Researcher: The target is phytoene synthase from Chromatiales.

Target sequence: MIPRVTALLAWPVEVKLREAPLVPVTEPANLGDLIAHYRARLPAFRPAWFKRLGKADQARVDGLITAVLMLDGWLDAHADWAAGHAMRLPADTLAEMRVTDSHWREKRVDFAFRRFNEHFAGQIRGVLQGAAALGQPWLGGWRYRLTIARVEQILRERQVDPSLWFTDRTERHGMARPMAAARVAWRVLTGRG

Starting binder: NRRIRRTAEIAGVLLAILREAGEVGDEANRRSYREGRRLYRAIRAAMGDEERFFRYFRRFIRVFARFVKRNLPDLGVDEEADVERIVRRMR

Computed backbone of the complex, before any changes:
Amino acid sequence: MIPRVTALLAWPVEVKLREAPLVPVTEPANLGDLIAHYRARLPAFRPAWFKRLGKADQARVDGLITAVLMLDGWLDAHADWAAGHAMRLPADTLAEMRVTDSHWREKRVDFAFRRFNEHFAGQIRGVLQGAAALGQPWLGGWRYRLTIARVEQILRERQVDPSLWFTDRTERHGMARPMAAARVAWRVLTGRG
Amino acid sequence: NRRIRRTAEIAGVLLAILREAGEVGDEANRRSYREGRRLYRAIRAAMGDEERFFRYFRRFIRVFARFVKRNLPDLGVDEEADVERIVRRMR
Repeated sequence: MIPRVTALLAWPVEVKLREAPLVPVTEPANLGDLIAHYRARLPAFRPAWFKRLGKADQARVDGLITAVLMLDGWLDAHADWAAGHAMRLPADTLAEMRVTDSHWREKRVDFAFRRFNEHFAGQIRGVLQGAAALGQPWLGGWRYRLTIARVEQILRERQVDPSLWFTDRTERHGMARPMAAARVAWRVLTGRG
Repeated sequence: NRRIRRTAEIAGVLLAILREAGEVGDEANRRSYREGRRLYRAIRAAMGDEERFFRYFRRFIRVFARFVKRNLPDLGVDEEADVERIVRRMR
């Protein structure tokens, strides 16, 4: 089974997850534990040219992959909950912000859920921030620019309508995703971005 | 050579954008994907012939430019000028 997360990356990966599955055995206690869980999995998602990058760029690519993995886990959180699996969300943050089992059961979008959504999206964007420099080379950075644009578009859509976090990922694919990618691609091609 | 390979790679990712838009969009977007797919195959087949390669690439970029103009009018696409600029930058 090819993980859905590979569709968020603008480079090909061959992923075999039998040794280190993306769904953890237990819920991560905090953000640090979540990031540590993803750190062990980074090699599976690196591009083929990763080893040829300088150390700073390797760290930036790993940061970009980490942000993508955090988004992937958030996109699957409701399905993981419904299946009785550990959600890939920081348990302490959910508790602090009073996002409870009833939110997942009732698909409830109240003030608490909106606050968690904005907070966790901010954490993803914070991790993503270090990857911006990857986009500086004109043609060389465009795959990273596209990946970033995909992440941002998904987060933006769910900022406008948080109920989308409770929908099947395959049912929510409107024109917004390809349009975000097209906008970035056009800017790169024409030299405007 | 490296320039041609990189240009073909970019065309491939632009085609993926057209495919996704065609899967969820109207007939015009589906047509853009089908035409783009045909031209992409021609681009790949022409990688050993720089003149043929850039002739097919120019046609492909025109398909993509029309797609962008139709779907993202705020970008102010000028098909003639923008296609020419893009092709010149790739050559």

Modeller: Every structure and binding effect here is computed, not measured.

Researcher: The first step is D74V+M90F. Binder Asp74 forms a salt bridge with target Arg183, while Met90 grazes target Leu139 and Leu189. Good or bad for binding?

Modeller: Neither, by prediction, so the start remains the incumbent. Phe90 rests against both leucines, but Val74 gives up the salt bridge. The gain and loss may cancel.

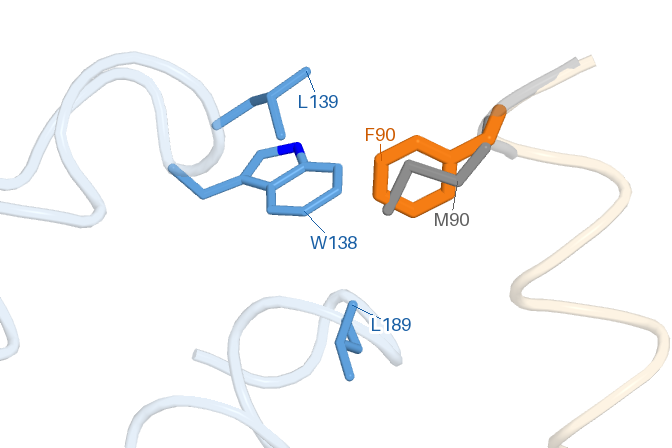
M90F beside target Trp138, Leu139 and Leu189, with the old side chain gray, the new orange and target residues blue. Only one of the repeated predictions is pictured each time, with dashes for its possible hydrogen bonds; some don't hold up in repeat predictions, and the text doesn't count them.

Researcher: In A21R+N71M, binder Ala21 in helix 1 touches target Met175 and Pro178, and Asn71 touches target Met179. I need something at least as good as the incumbent. Does this qualify?

Modeller: No, it is predicted to fall short. Met71 keeps its partner, but Arg21 trades target Met175 for Met179, and nearby binder Glu20 and Val24 lose interactions. A long side chain may crowd this end of the helix.

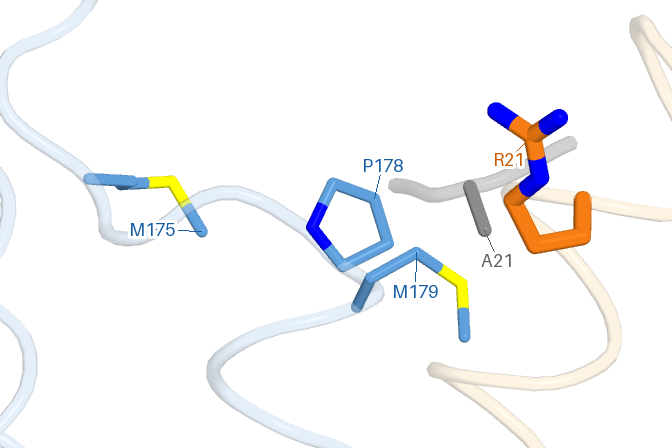
A21R with target Met175, Pro178 and Met179.

Researcher: Binder Glu20 pairs with target Arg177 and lies against Pro178. Does E20A bind more strongly than the incumbent?

Modeller: No, it is modelled as equivalent and is not kept. Ala20 only brushes the proline, suggesting that the salt bridge contributes little.

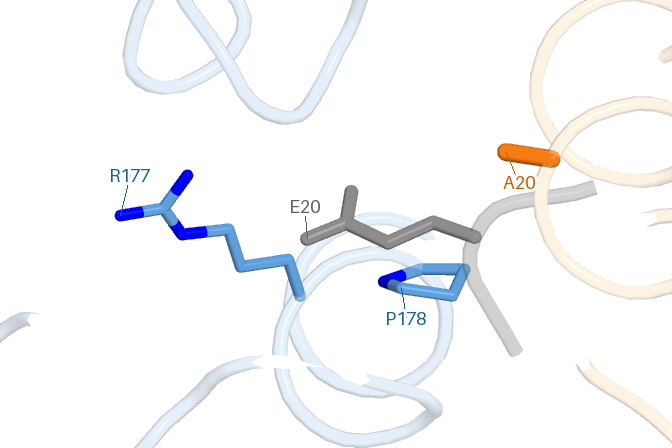
E20A with target Arg177 and Pro178.

Researcher: Binder Ile61, in helix 3, has no consistent target contact. Is I61M good or bad for binding?

Modeller: Good, in the prediction, and it becomes the incumbent. Met61 lightly touches target Trp186 and Leu189. Flexible methionine may reach this hydrophobic patch more easily, though such faint contacts hardly explain the gain.

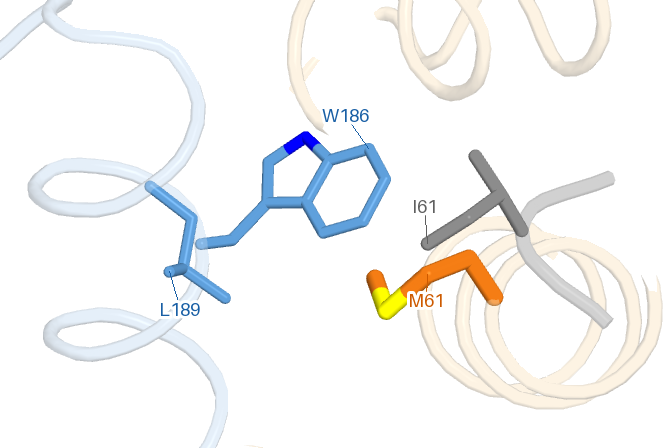
I61M with target Trp186 and Leu189.

Researcher: E9W+L72I replaces binder Glu9, salt-bridged to target Arg143, and loop residue Leu72, which meets target Met179, Ala182 and Arg183. Does it at least match the incumbent?

Modeller: No, its computed binding falls short. Ile72 keeps the same partners, while Trp9 lies against target Trp49 and Arg143. Losing the charge pair may hurt, but so might isoleucine's different branching.

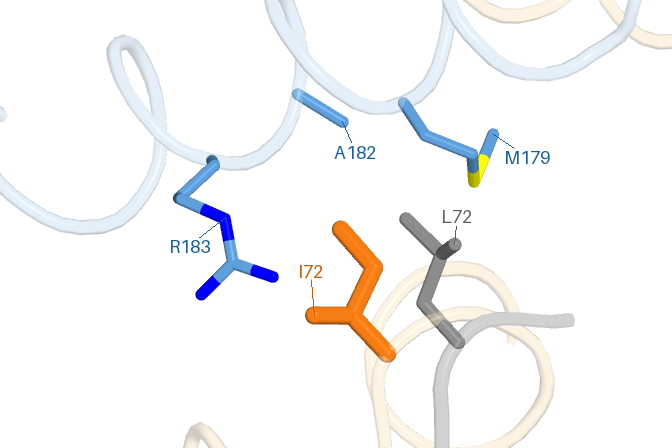
L72I with target Met179, Ala182 and Arg183.

Researcher: Binder Asn29 skims target Met175, and Ile86, in helix 4, sits against target Trp186, Leu189 and Thr190. Is N29D+I86V a stronger binder?

Modeller: No, it is predicted to be weaker. Asp29 remains marginal, and Val86 no longer reaches the tryptophan. Looser packing is a plausible cause, although the added charge could also matter.

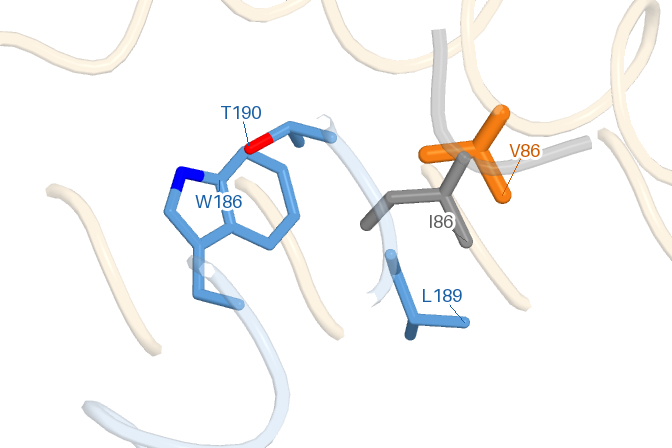
I86V with target Trp186, Leu189 and Thr190.

Researcher: A21M+R89F changes binder Ala21, beside target Met175 and Pro178, and Arg89, which hydrogen-bonds to the target backbone at Val188 and Leu189 but lies near target Arg145. Good or bad?

Modeller: Bad, as modelled. Met21 adds target Met179, binder Phe64 and Phe67 shift their contacts, and Phe89 finds no stable partner. Phenylalanine's side chain cannot replace those hydrogen bonds, and crowding at binder position 21 may contribute too.

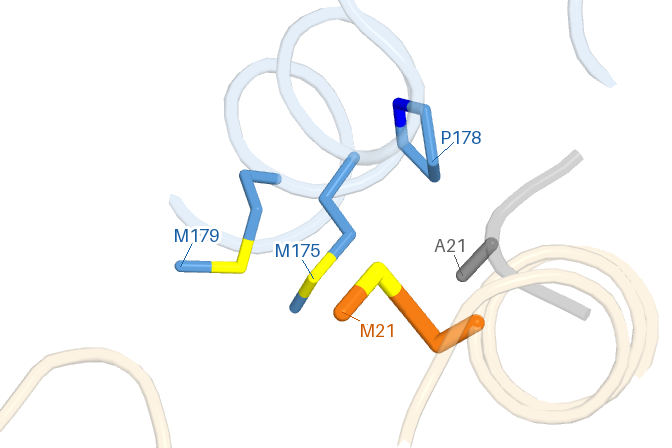
A21M with target Met175, Pro178 and Met179.

Researcher: Binder Glu9 pairs with target Arg143, and Ile86 contacts target Trp186, Leu189 and Thr190. Does E9Q+I86W clear the incumbent's bar?

Modeller: No, it is expected to fall short. Gln9 merely grazes target Leu139. Trp86 keeps its partners, but binder Ile10 loses target Trp142 and binder Asp82 loses its salt bridge to target Arg192. Lost charge pairing and excess bulk are both plausible causes.

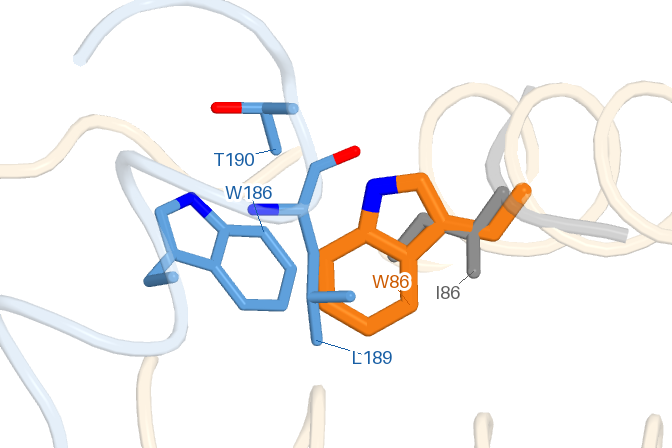
I86W with target Trp186, Leu189 and Thr190, the old binder overlaid on the new pose.

Researcher: Binder Arg6 touches target Leu139 and hydrogen-bonds to its backbone, close to the positive Arg143. Binder Val13 brushes target Leu146. Is R6L+V13T stronger than the incumbent?

Modeller: Yes, it is predicted to be stronger, and both substitutions carry forward. Leu6 lies against target Leu139 and Thr13 against target Trp142. Leucine probably suits this greasy surface while removing charge repulsion, but this step cannot divide the credit.

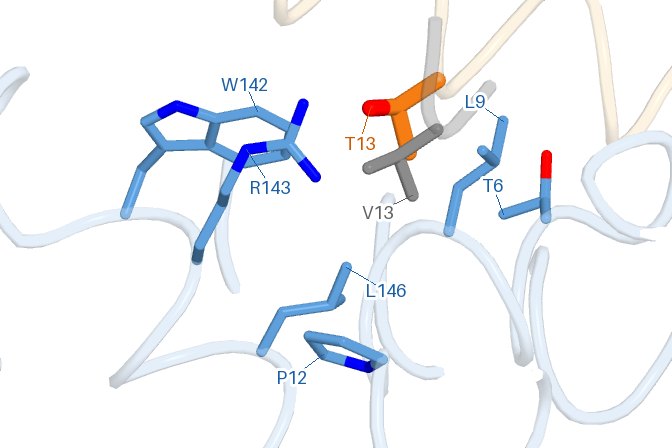
V13T with target residues including Trp142, Arg143 and Leu146.

Researcher: Binder Val68, in helix 3, contacts target Trp186, and Met90 now contacts target Leu139. Good or bad for binding: V68L+M90V?

Modeller: Good, by computation, making this the incumbent. Leu68 stays on the tryptophan, and Val90 meets target Trp138 as well as Leu139. Binder Ile10 and Met61 also gain contacts, so the pair may let the hydrophobic faces settle together.

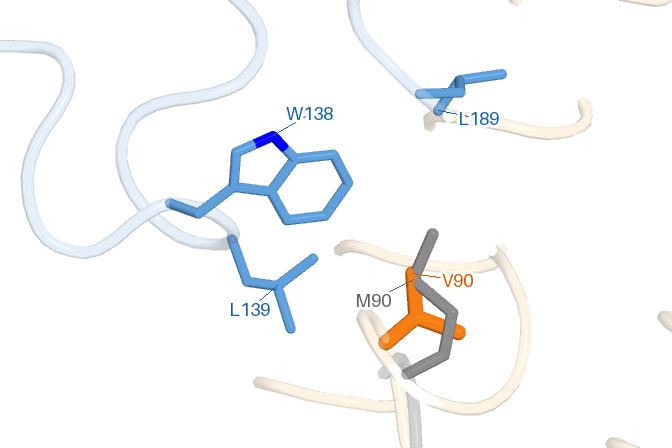
M90V with target Trp138, Leu139 and Leu189.

Researcher: Binder Leu72 rests on target Met179 and Arg183. Is L72K at least as good as the incumbent?

Modeller: No, the prediction puts it below. Lys72 still touches the methionine but brings a positive charge beside the arginine, which likely repels it.

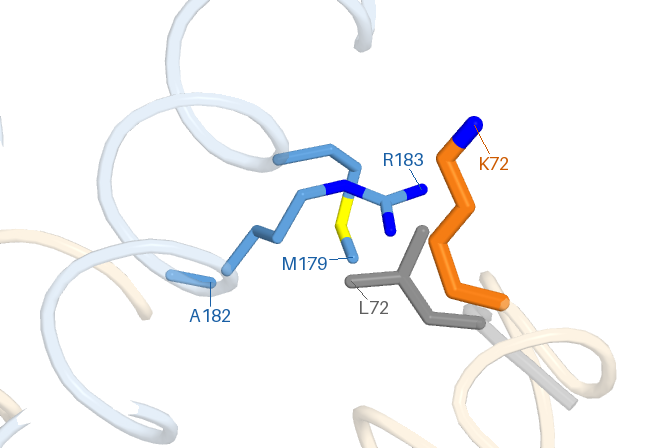
L72K with target Met179, Ala182 and Arg183.

Researcher: Binder Leu6 sits against target Leu139. Does L6N strengthen binding?

Modeller: No, predicted binding is far weaker. Asn6 still reaches that leucine, but binder Ile10 loses target Trp138. A polar amide is probably costly to shield from water here, so a contact can persist while its chemistry worsens.

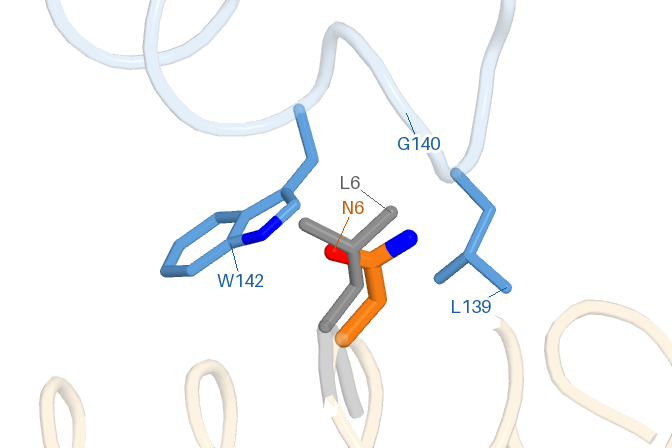
L6N with target Leu139, Gly140 and Trp142.

Researcher: In binder helix 1, Ile10 meets target Trp138, Trp142 and Leu189, while Val24 meets target Gly174 and Met175. Is I10M+V24L good or bad?

Modeller: Bad, according to the prediction. Both keep their partners, and Leu24 adds target Pro178, though binder Ala21 loses target Met175. These contacts do not clearly explain the decline.

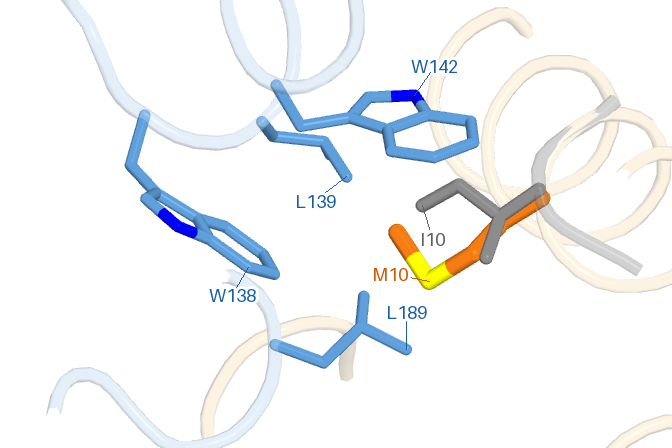
I10M with target Trp138, Leu139, Trp142 and Leu189.

Researcher: L14Y+V24A replaces binder Leu14, against target Leu189, and Val24, against target Gly174 and Met175. Does it meet the incumbent's standard?

Modeller: No, it is modelled as falling short. Ala24 keeps its neighbours, and Tyr14 adds a hydrogen bond to the backbone of target Ala185. Yet binder Ile10, Ile17 and Glu20 lose contacts, suggesting that helix 1 sits less snugly.

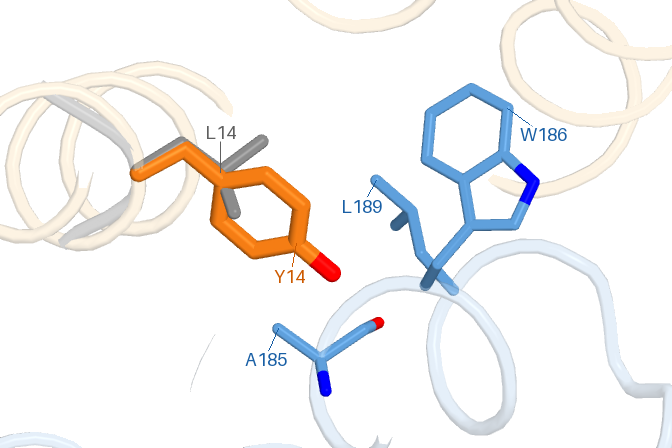
L14Y with target Ala185, Trp186 and Leu189.

Researcher: Binder Leu14 touches target Leu189, and loop residue Leu75 touches target Arg183 while its backbone hydrogen-bonds to target Arg192. Is L14K+L75Q a stronger binder?

Modeller: No, it is predicted to be far weaker, and its placement is too uncertain to assign contacts. Putting charged and polar groups where leucines packed may disrupt the interface.

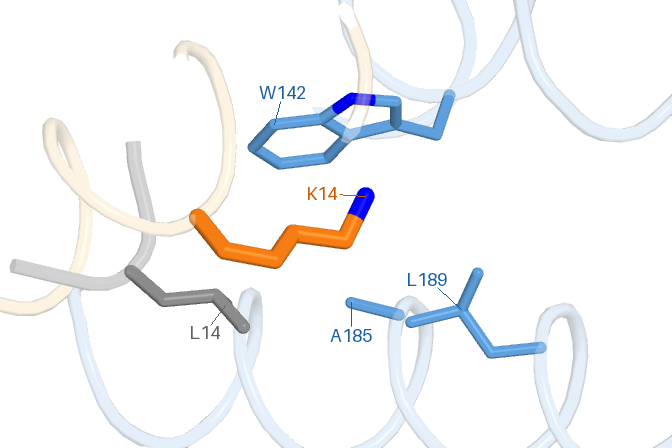
L14K with target Trp142, Ala185 and Leu189.

Researcher: Which design is best overall?

Modeller: The incumbent carrying R6L+V13T+I61M+V68L+M90V. It is predicted to bind far better than the start, with a confidently modelled interface.

Final binder: NRRIRLTAEIAGTLLAILREAGEVGDEANRRSYREGRRLYRAIRAAMGDEERFFRYFRRFMRVFARFLKRNLPDLGVDEEADVERIVRRVR

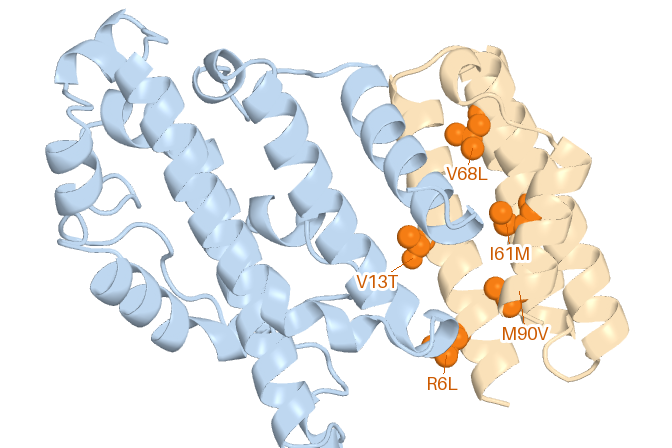
The final complex, with the target pale blue, the binder pale orange and side chains differing from the start as orange spheres.

Researcher: What does this target want from a binder?

Modeller: The predictions favor a closely fitted hydrophobic face. Binder Leu6, Ile10, Thr13, Leu14 and Val90 cover the target patch of Trp138, Leu139, Trp142 and Leu189, with the clearest case for a nonpolar side chain at binder position 6. Binder Met61, Phe64, Leu68 and Ile86 surround target Trp186.

They also favor keeping the binder's small Ala21 and nonpolar Leu72, along with Glu9 for its salt bridge and Arg89 for hydrogen bonds to the target backbone. Binder Glu20's salt bridge appears dispensable.

Avoid a polar amide at binder position 6 and a positive charge at 72. More tentatively, since those substitutions come in pairs, avoid long side chains at 21, resizing Ile86, or replacing Leu14 with something bulkier or charged.